Biochemist: The target is a DUF4825 domain-containing protein from Bacillaceae.

Its sequence: MFQYKNSYVGDNSAVGNIVNELAHSKELNQISLQTKTEPYGITLEYNDIDAEQVEEEMKHMVISNATFLFALIKNADWITFQFTDN

The starting nanobody, numbered sequentially like the target: QVQLQESGGGLVQAGGSLRLSCAKSGRTYYVFAMGWFRQAPGKEREFVAAIFVITGTTNYADSVKGRFTILRDKGMNTAYLQMNSLEPEDTAVYYCAANVRLNSWRIDFEFWGQGTQVTVSS

Computed backbone of the complex, before any changes:
Amino acid sequence: MFQYKNSYVGDNSAVGNIVNELAHSKELNQISLQTKTEPYGITLEYNDIDAEQVEEEMKHMVISNATFLFALIKNADWITFQFTDN
Amino acid sequence: QVQLQESGGGLVQAGGSLRLSCAKSGRTYYVFAMGWFRQAPGKEREFVAAIFVITGTTNYADSVKGRFTILRDKGMNTAYLQMNSLEPEDTAVYYCAANVRLNSWRIDFEFWGQGTQVTVSS
Repeated sequence: MFQYKNSYVGDNSAVGNIVNELAHSKELNQISLQTKTEPYGITLEYNDIDAEQVEEEMKHMVISNATFLFALIKNADWITFQFTDN
Repeated sequence: QVQLQESGGGLVQAGGSLRLSCAKSGRTYYVFAMGWFRQAPGKEREFVAAIFVITGTTNYADSVKGRFTILRDKGMNTAYLQMNSLEPEDTAVYYCAANVRLNSWRIDFEFWGQGTQVTVSS
């Protein structure tokens, strides 16, 4: 993860590599980047997360993953989390 | 394609109470905050109350502190605004709003309801 310190949202490879090292990466379906106009952002879409998962586990995942992304990606202004059931 | 639907508005006499509800439907987002705003005729939309999911913290405009209470359901899909001791200056269209973008220094509300009218007669 240190090798991606000071990454930028427009660097799709760096963002993808960071997200793949985060919690629940195996449920990650899609990464969408808002890079055309400020404010710049990242949307993470997850599939197949257990629908019976308690609110606290979801809060933990969201806090942890957002914290690492903001720390490592300098120009990210916002992060959104989406969840889809299949 | 997130939709917010307010309900519970209406006409009430001064000193009365109303409870507004806001249900979220559509695509599943993690919601970081739910809020209520209002707009009286000829005035700008103003903040009323917000509840933050991560901290559990509530925040209120000074004009409603002690009279209004914001609540949310588990699962982050429904917010409520309990309005007590209503005054004629509370007359407005009330809007529910949801924050789904986590920002490091500000809270922006990305999704808004259509609004519900609250009218307080003297």

Structural biologist: Every structure and binding effect here is computed, with nothing measured.

Biochemist: Does Y30R/I54T/L102M gain or lose affinity relative to the starting nanobody?

Structural biologist: It is predicted to lose a great deal, and no reliable binding mode emerges. Originally, Y30 in CDR1 rests against the target's V62 and F83, I54 in CDR2 against K59 and I63, and L102 in CDR3 against F70. Bringing charge and polarity to such a greasy surface may be costly. The starting design remains the current lead.

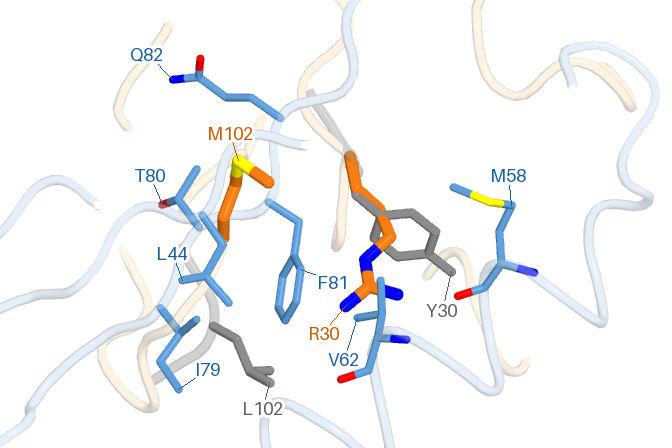
L102M and Y30R, overlaid on the earlier pose near target M58, V62, I79 and F81, with old side chains gray, new ones orange and target residues blue. Only one of the repeated predictions is pictured each time, with dashes for its possible hydrogen bonds; a bond that most other predictions lack is treated as absent in the text.

Biochemist: How does Y30W/V53T/S104R fare?

Structural biologist: Better, by prediction, and it becomes the current lead. The larger W30 keeps its backbone hydrogen bond to target F81 and extends to the helix residues E55, M58 and K59. Where S104 hardly reached the target, R104 hydrogen-bonds to the backbone of F70, I73, A76 and D77. T53 stays marginal, so the two larger side chains plausibly share the credit.

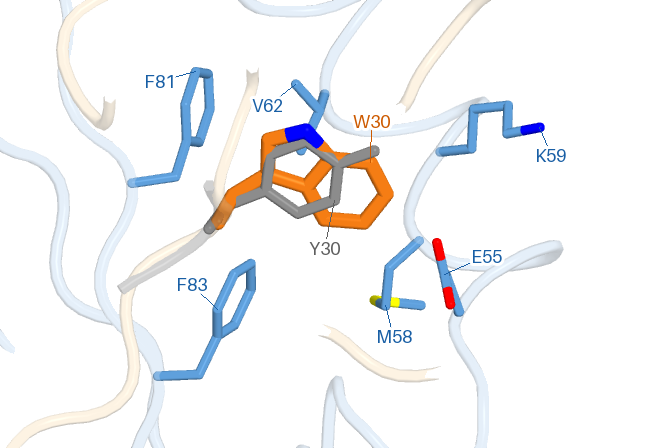
Y30W among target E55, M58, K59, V62, F81 and F83.

Biochemist: Should I expect Y29F/R101H/L102A to boost binding?

Structural biologist: No, expect about the same, so the current lead stays. F29 still lies against target T80 and Q82 but cannot hydrogen-bond to Q82, while H101 gains a bond to T80. Even little A102 retains contact with target F70 and the backbone bond to I79, suggesting that bulk is not essential there.

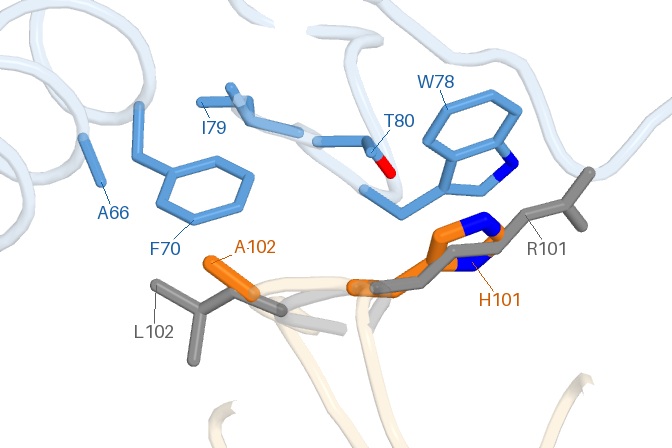
L102A and R101H near target F70, W78, I79 and T80.

Biochemist: Should T28G/L102N/W105Y be avoided?

Structural biologist: Yes, predicted binding drops sharply, with no convincing complex. The binder's T28 and L102 pair with the backbone of a target strand, at F83 and I79. Glycine could loosen the first pairing, and asparagine puts a polar group by the nonpolar F70. W105 only grazed target D77.

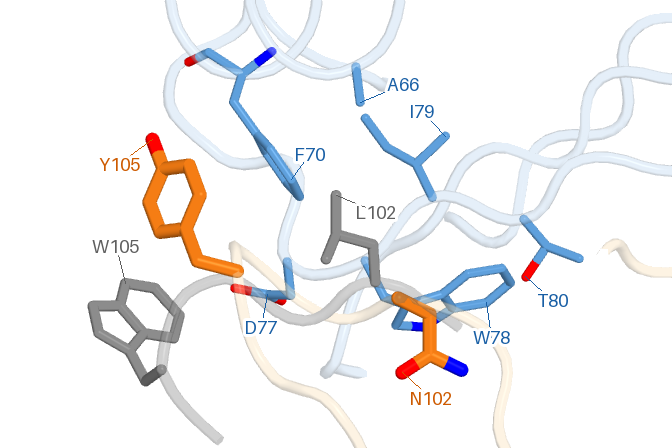
L102N and W105Y, overlaid on the earlier pose near target F70, D77 and I79.

Biochemist: Is binding impaired by F32S/I54L/L102F?

Structural biologist: Yes, it is modelled as weaker. F102 reaches more of the target, adding V62, A66 and F81, and L54 stays against K59 and I63. But S32 gives up the hold that F32 had on V62 and F81. I suspect the larger residue at 102 cannot make up for that missing ring.

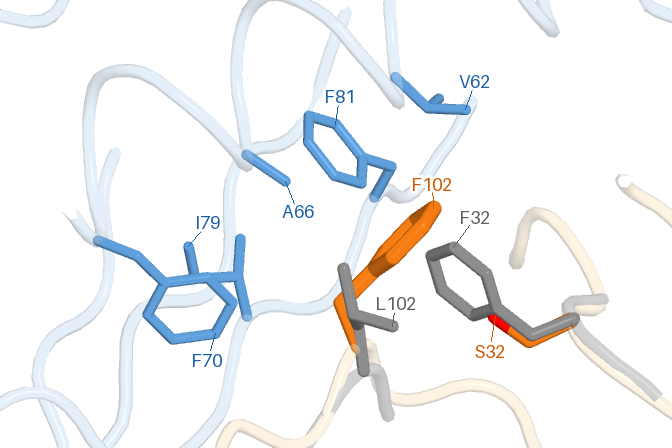
L102F and F32S near target V62, A66, F70 and F81.

Biochemist: True or false: W30Y/R101D/N103D would favor binding over the current lead.

Structural biologist: False; it is predicted to disfavor binding strongly, and no dependable pose appears. Y30 restores the smaller starting ring, while R101 no longer lies against target W78. Both new aspartates would sit near the target's D77, so charge repulsion is a possible contributor.

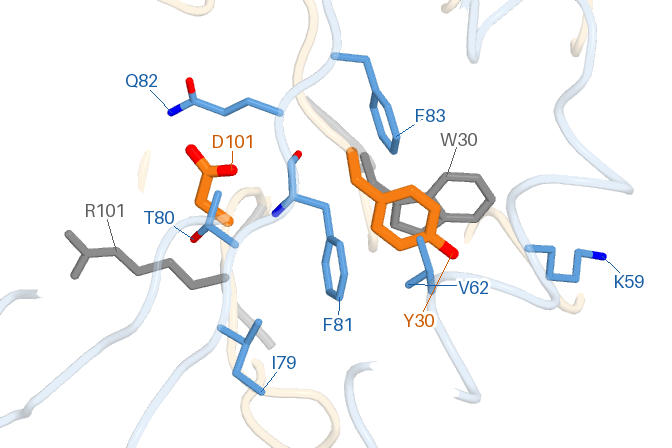
W30Y and R101D, overlaid on the earlier pose near target V62, T80, F81 and F83.

Biochemist: Does W30L/I54P/L102S gain or lose affinity?

Structural biologist: It loses heavily in the prediction, without settling into a credible complex. Leucine offers less surface than W30, proline constrains the loop beside target K59 and I63, and serine brings a hydroxyl toward F70. Three hydrophobic contact points change together, so none can be singled out.

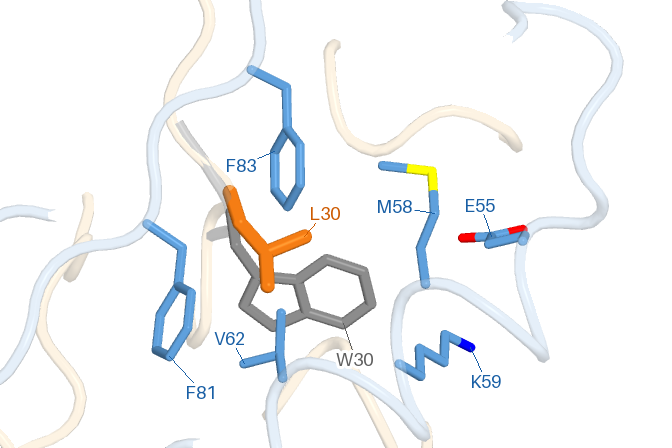
W30L near target M58, K59, V62, F81 and F83.

Biochemist: How does R101K/N103R/F109Y compare with the current lead?

Structural biologist: It is predicted to fare better and takes over as the current lead. K101 leans on target W78 as arginine did, R103 only brushes the surface, and Y109 makes no lasting contact. The binder's R104 gains a bond to the backbone of target K74. Extra positive charge near D77 might help, but the contacts do not clearly explain the gain.

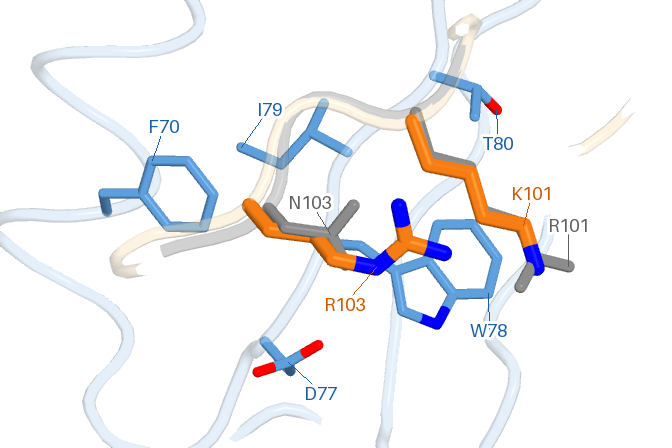
R101K and N103R near target F70, D77 and W78.

Biochemist: Should I expect a boost from Y29F/K101R/L102K?

Structural biologist: No, expect a steep decline, with no trustworthy pose. F29 appeared in a neutral design, and R101 is the starting residue. That points to K102, which would place a charge where leucine covers the target's F70.

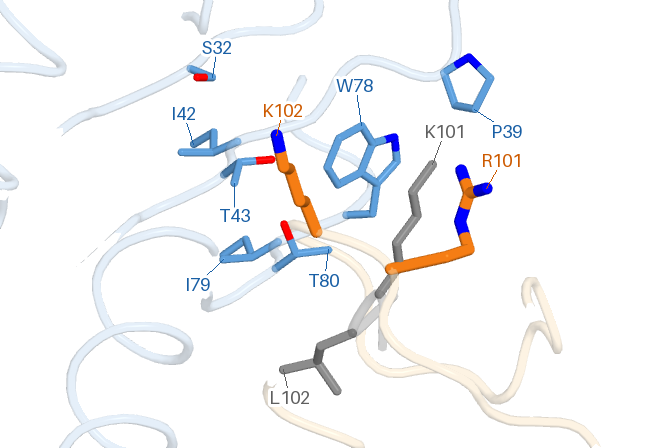
L102K and K101R, overlaid on the earlier pose near target W78, I79 and T80.

Biochemist: Is Y29L/W30L/K101Y one to avoid?

Structural biologist: Yes, computed binding drops. L29 still meets target Q82, and Y101 spans W78 and T80. L30 holds V62, F81 and F83 but no longer reaches E55, M58 or K59, and the binder's R27 loses its salt bridge to target E45. Leucine seems too small to span strand and helix as tryptophan does.

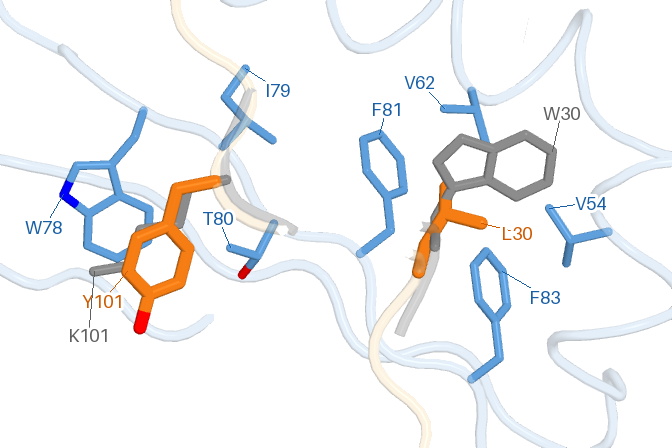
W30L and K101Y near target V62, W78, T80, F81 and F83.

Biochemist: Does I54E/L102M/R104G impair binding?

Structural biologist: Yes, according to the prediction. E54 still touches target I63, and M102 keeps F70 while adding A66. G104, however, loses all of arginine's hydrogen bonds to the backbone of target F70, I73, K74 and A76, which looks like the main cost.

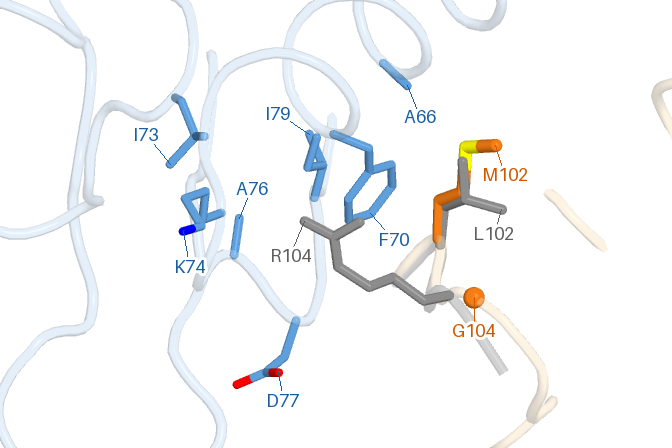
L102M and R104G near target A66, F70, I73, K74 and A76.

Biochemist: True or false: T28P/F52D/E110D would favor binding.

Structural biologist: True in the prediction, and this is now the current lead. P28 preserves the backbone bond to target F83 and adds contact with T84, while the binder's W30 settles against F81. Proline may stiffen CDR1 in a useful shape. Neither D52 nor D110 steadily touches the target, though indirect effects are possible. The gain comes despite R27 losing its bonds to target E45 and Q82.

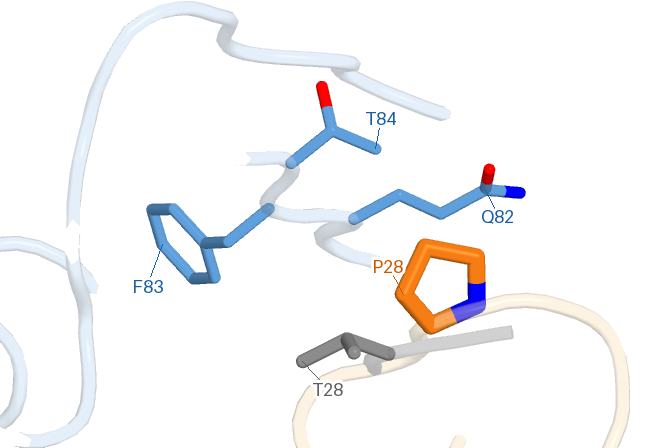
T28P beside target Q82, F83 and T84.

Biochemist: Does affinity rise or fall with Y29F/T53I/L102I?

Structural biologist: Predicted affinity rises, making this the current lead. I102 keeps its backbone bond to target I79 and now nestles against A66 and I79 as well as F70. I53 gains a hydrogen bond to target K59 through its backbone, and F29 keeps tyrosine's contacts. Branched isoleucine may fit the hollow between helix and strand more snugly, though 53 could matter too.

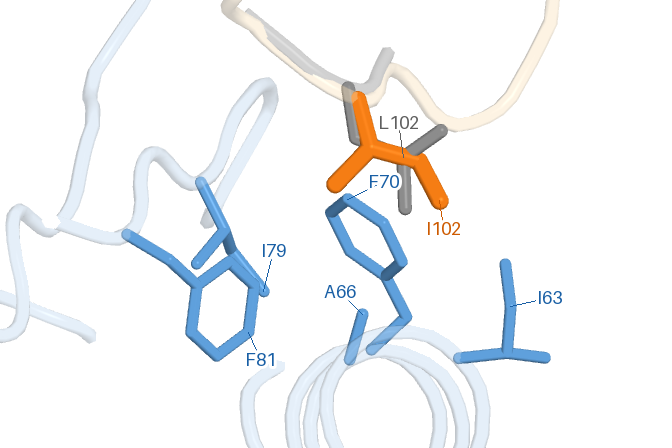
L102I among target I63, A66, F70, I79 and F81.

Biochemist: How does P28R/I54L/K101R fare?

Structural biologist: Worse, by prediction. R28 forms a salt bridge with target D85 but gives up T84, and the binder's W30 loses its close fit against F81. L54 and R101 keep the same partners as before. An exposed salt bridge may be worth less than the loop shape that proline supports.

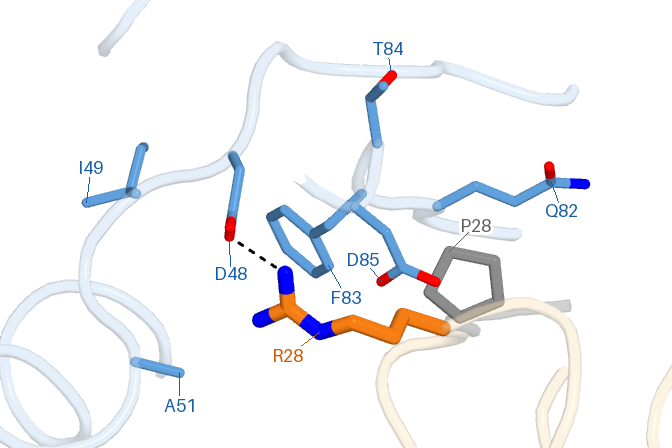
P28R near target F83, T84 and D85.

Biochemist: Would you expect F29L/W30R/I102V to boost binding?

Structural biologist: No, expect a large decline. L29 loses target T80, R30 loses A51, K59 and V62, and V102 loses A66 and F70. The binder's P28 also lets go of target F83. The hydrophobic center of the interface appears to be both underfilled and burdened with a charge.

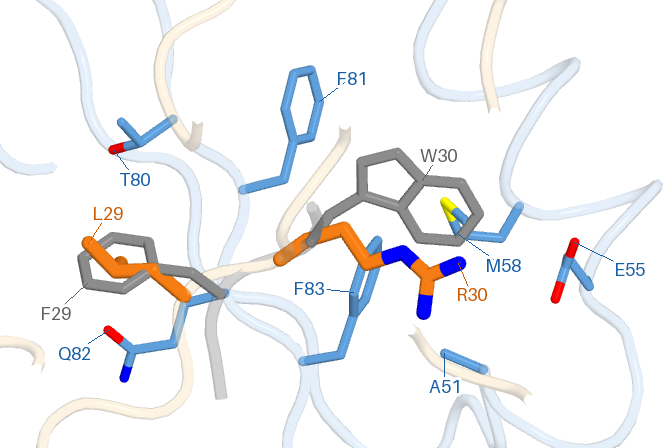
W30R and F29L near target A51, M58, T80, F81 and F83.

Biochemist: Should I steer clear of P28V/V100T/R104K?

Structural biologist: Yes, modelled binding falls a long way. K104 still touches target F70 but makes none of arginine's backbone bonds. Charge alone seems insufficient, perhaps because arginine's broad guanidinium group can serve several carbonyls at once. V28 also loses side-chain contact with target F83 and T84, while T100 stays peripheral.

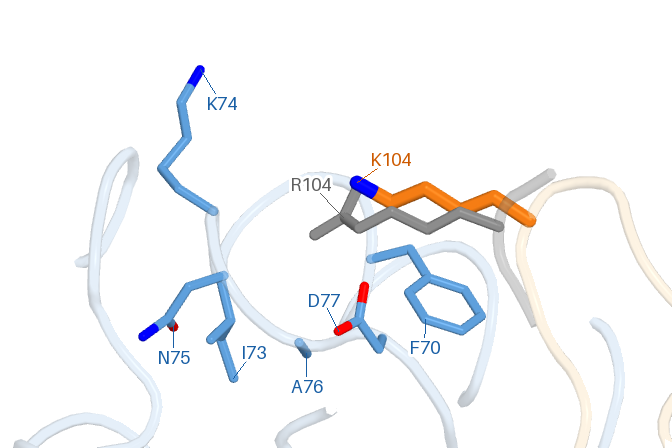
R104K near target F70, I73, K74 and A76.

Biochemist: Is binding impaired by K101H/R103T/R104L?

Structural biologist: Yes, severely in the prediction, which finds no reliable pose. H101 appeared earlier in a neutral design, and R103 only skimmed the target. L104 is the likeliest cause, since its side chain cannot hydrogen-bond to the target loop that follows F70.

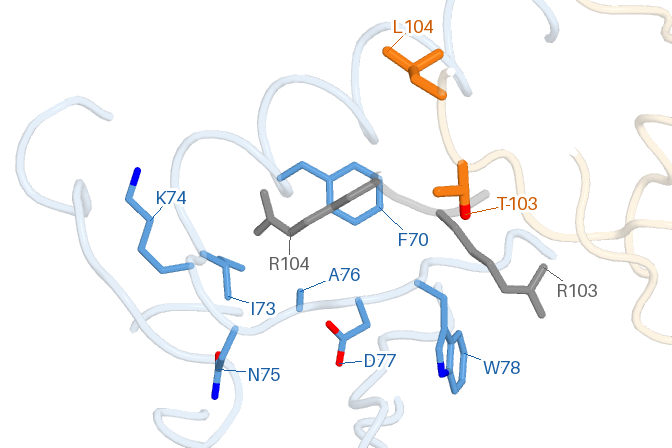
R104L and R103T, overlaid on the earlier pose near target F70, K74, A76 and D77.

Biochemist: True or false: F29H/K101V/R104M would favor binding.

Structural biologist: False; predicted binding is far weaker, with no convincing complex. Methionine is long and flexible but lacks arginine's hydrogen-bond donors. The other swaps may also disturb the contacts of F29 and K101 along target W78, T80 and Q82.

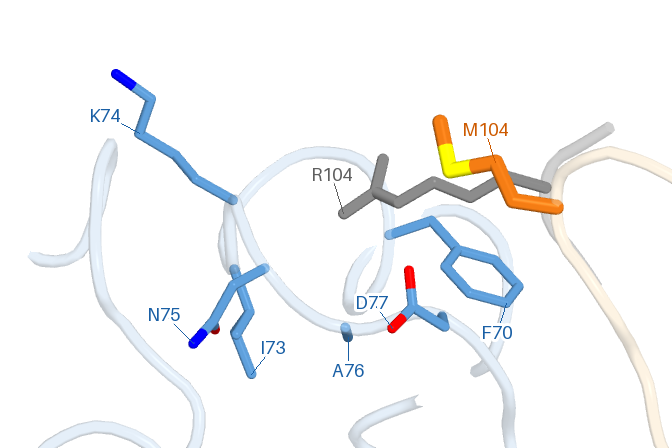
R104M near target F70, I73, K74 and A76.

Biochemist: Does R27T/I54P/R103T gain or lose affinity?

Structural biologist: It is predicted to lose a lot. In the current lead, R27 again has its salt bridge to target E45 and hydrogen bond to Q82, whereas T27 merely touches Q82. P54 keeps target I63 but loses K59, and neighboring I53 loses its bond to K59 too, perhaps because proline reshapes CDR2. T103 remains marginal.

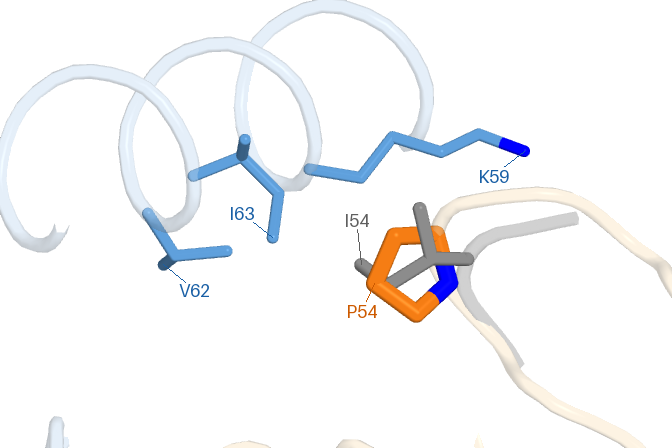
I54P near target K59, V62 and I63.

Biochemist: Which design is best overall?

Structural biologist: The current lead, which combines T28P/Y29F/Y30W/F52D/V53I/R101K/L102I/N103R/S104R/F109Y/E110D. It is predicted to bind far better than the start, with a confidently modelled interface.

Its sequence: QVQLQESGGGLVQAGGSLRLSCAKSGRPFWVFAMGWFRQAPGKEREFVAAIDIITGTTNYADSVKGRFTILRDKGMNTAYLQMNSLEPEDTAVYYCAANVKIRRWRIDYDFWGQGTQVTVSS

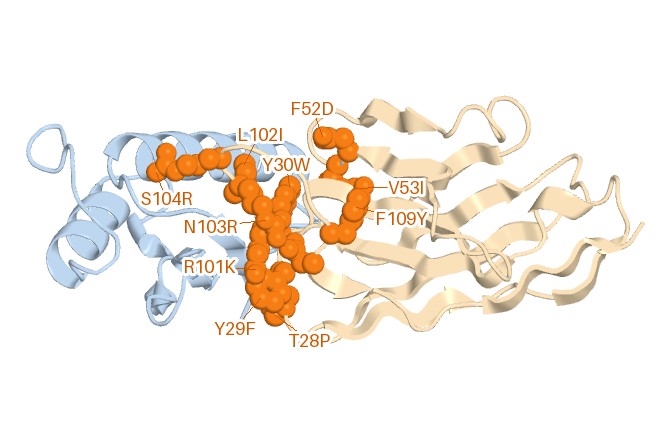
The whole final complex, with the target pale blue, the binder pale orange and side chains that differ from the start as orange spheres.

Biochemist: So what does this target want from a binder?

Structural biologist: The predictions favor backbone pairing from binder positions 28, 30 and 102 to the target strand at F83, F81 and I79, with hydrophobic side chains filling the space between that strand and the helix. That means tryptophan at 30, phenylalanine at 32 and a nonpolar residue at 102, where the best design has isoleucine.

Around that center, they favor arginine at 104 for the target's backbone between F70 and A76, and arginine at 27 for E45. Proline suits 28, an aromatic ring at 29 covers target T80 and Q82, isoleucines at 53 and 54 sit by K59 and I63, and lysine at 101 lies along W78.

Designs are predicted to suffer when they shrink 30 or 32, put a polar or charged residue at 102, replace R104, place proline at 54 or bring acidic residues near target D77. Because the swaps always come in groups, each of these preferences remains an inference.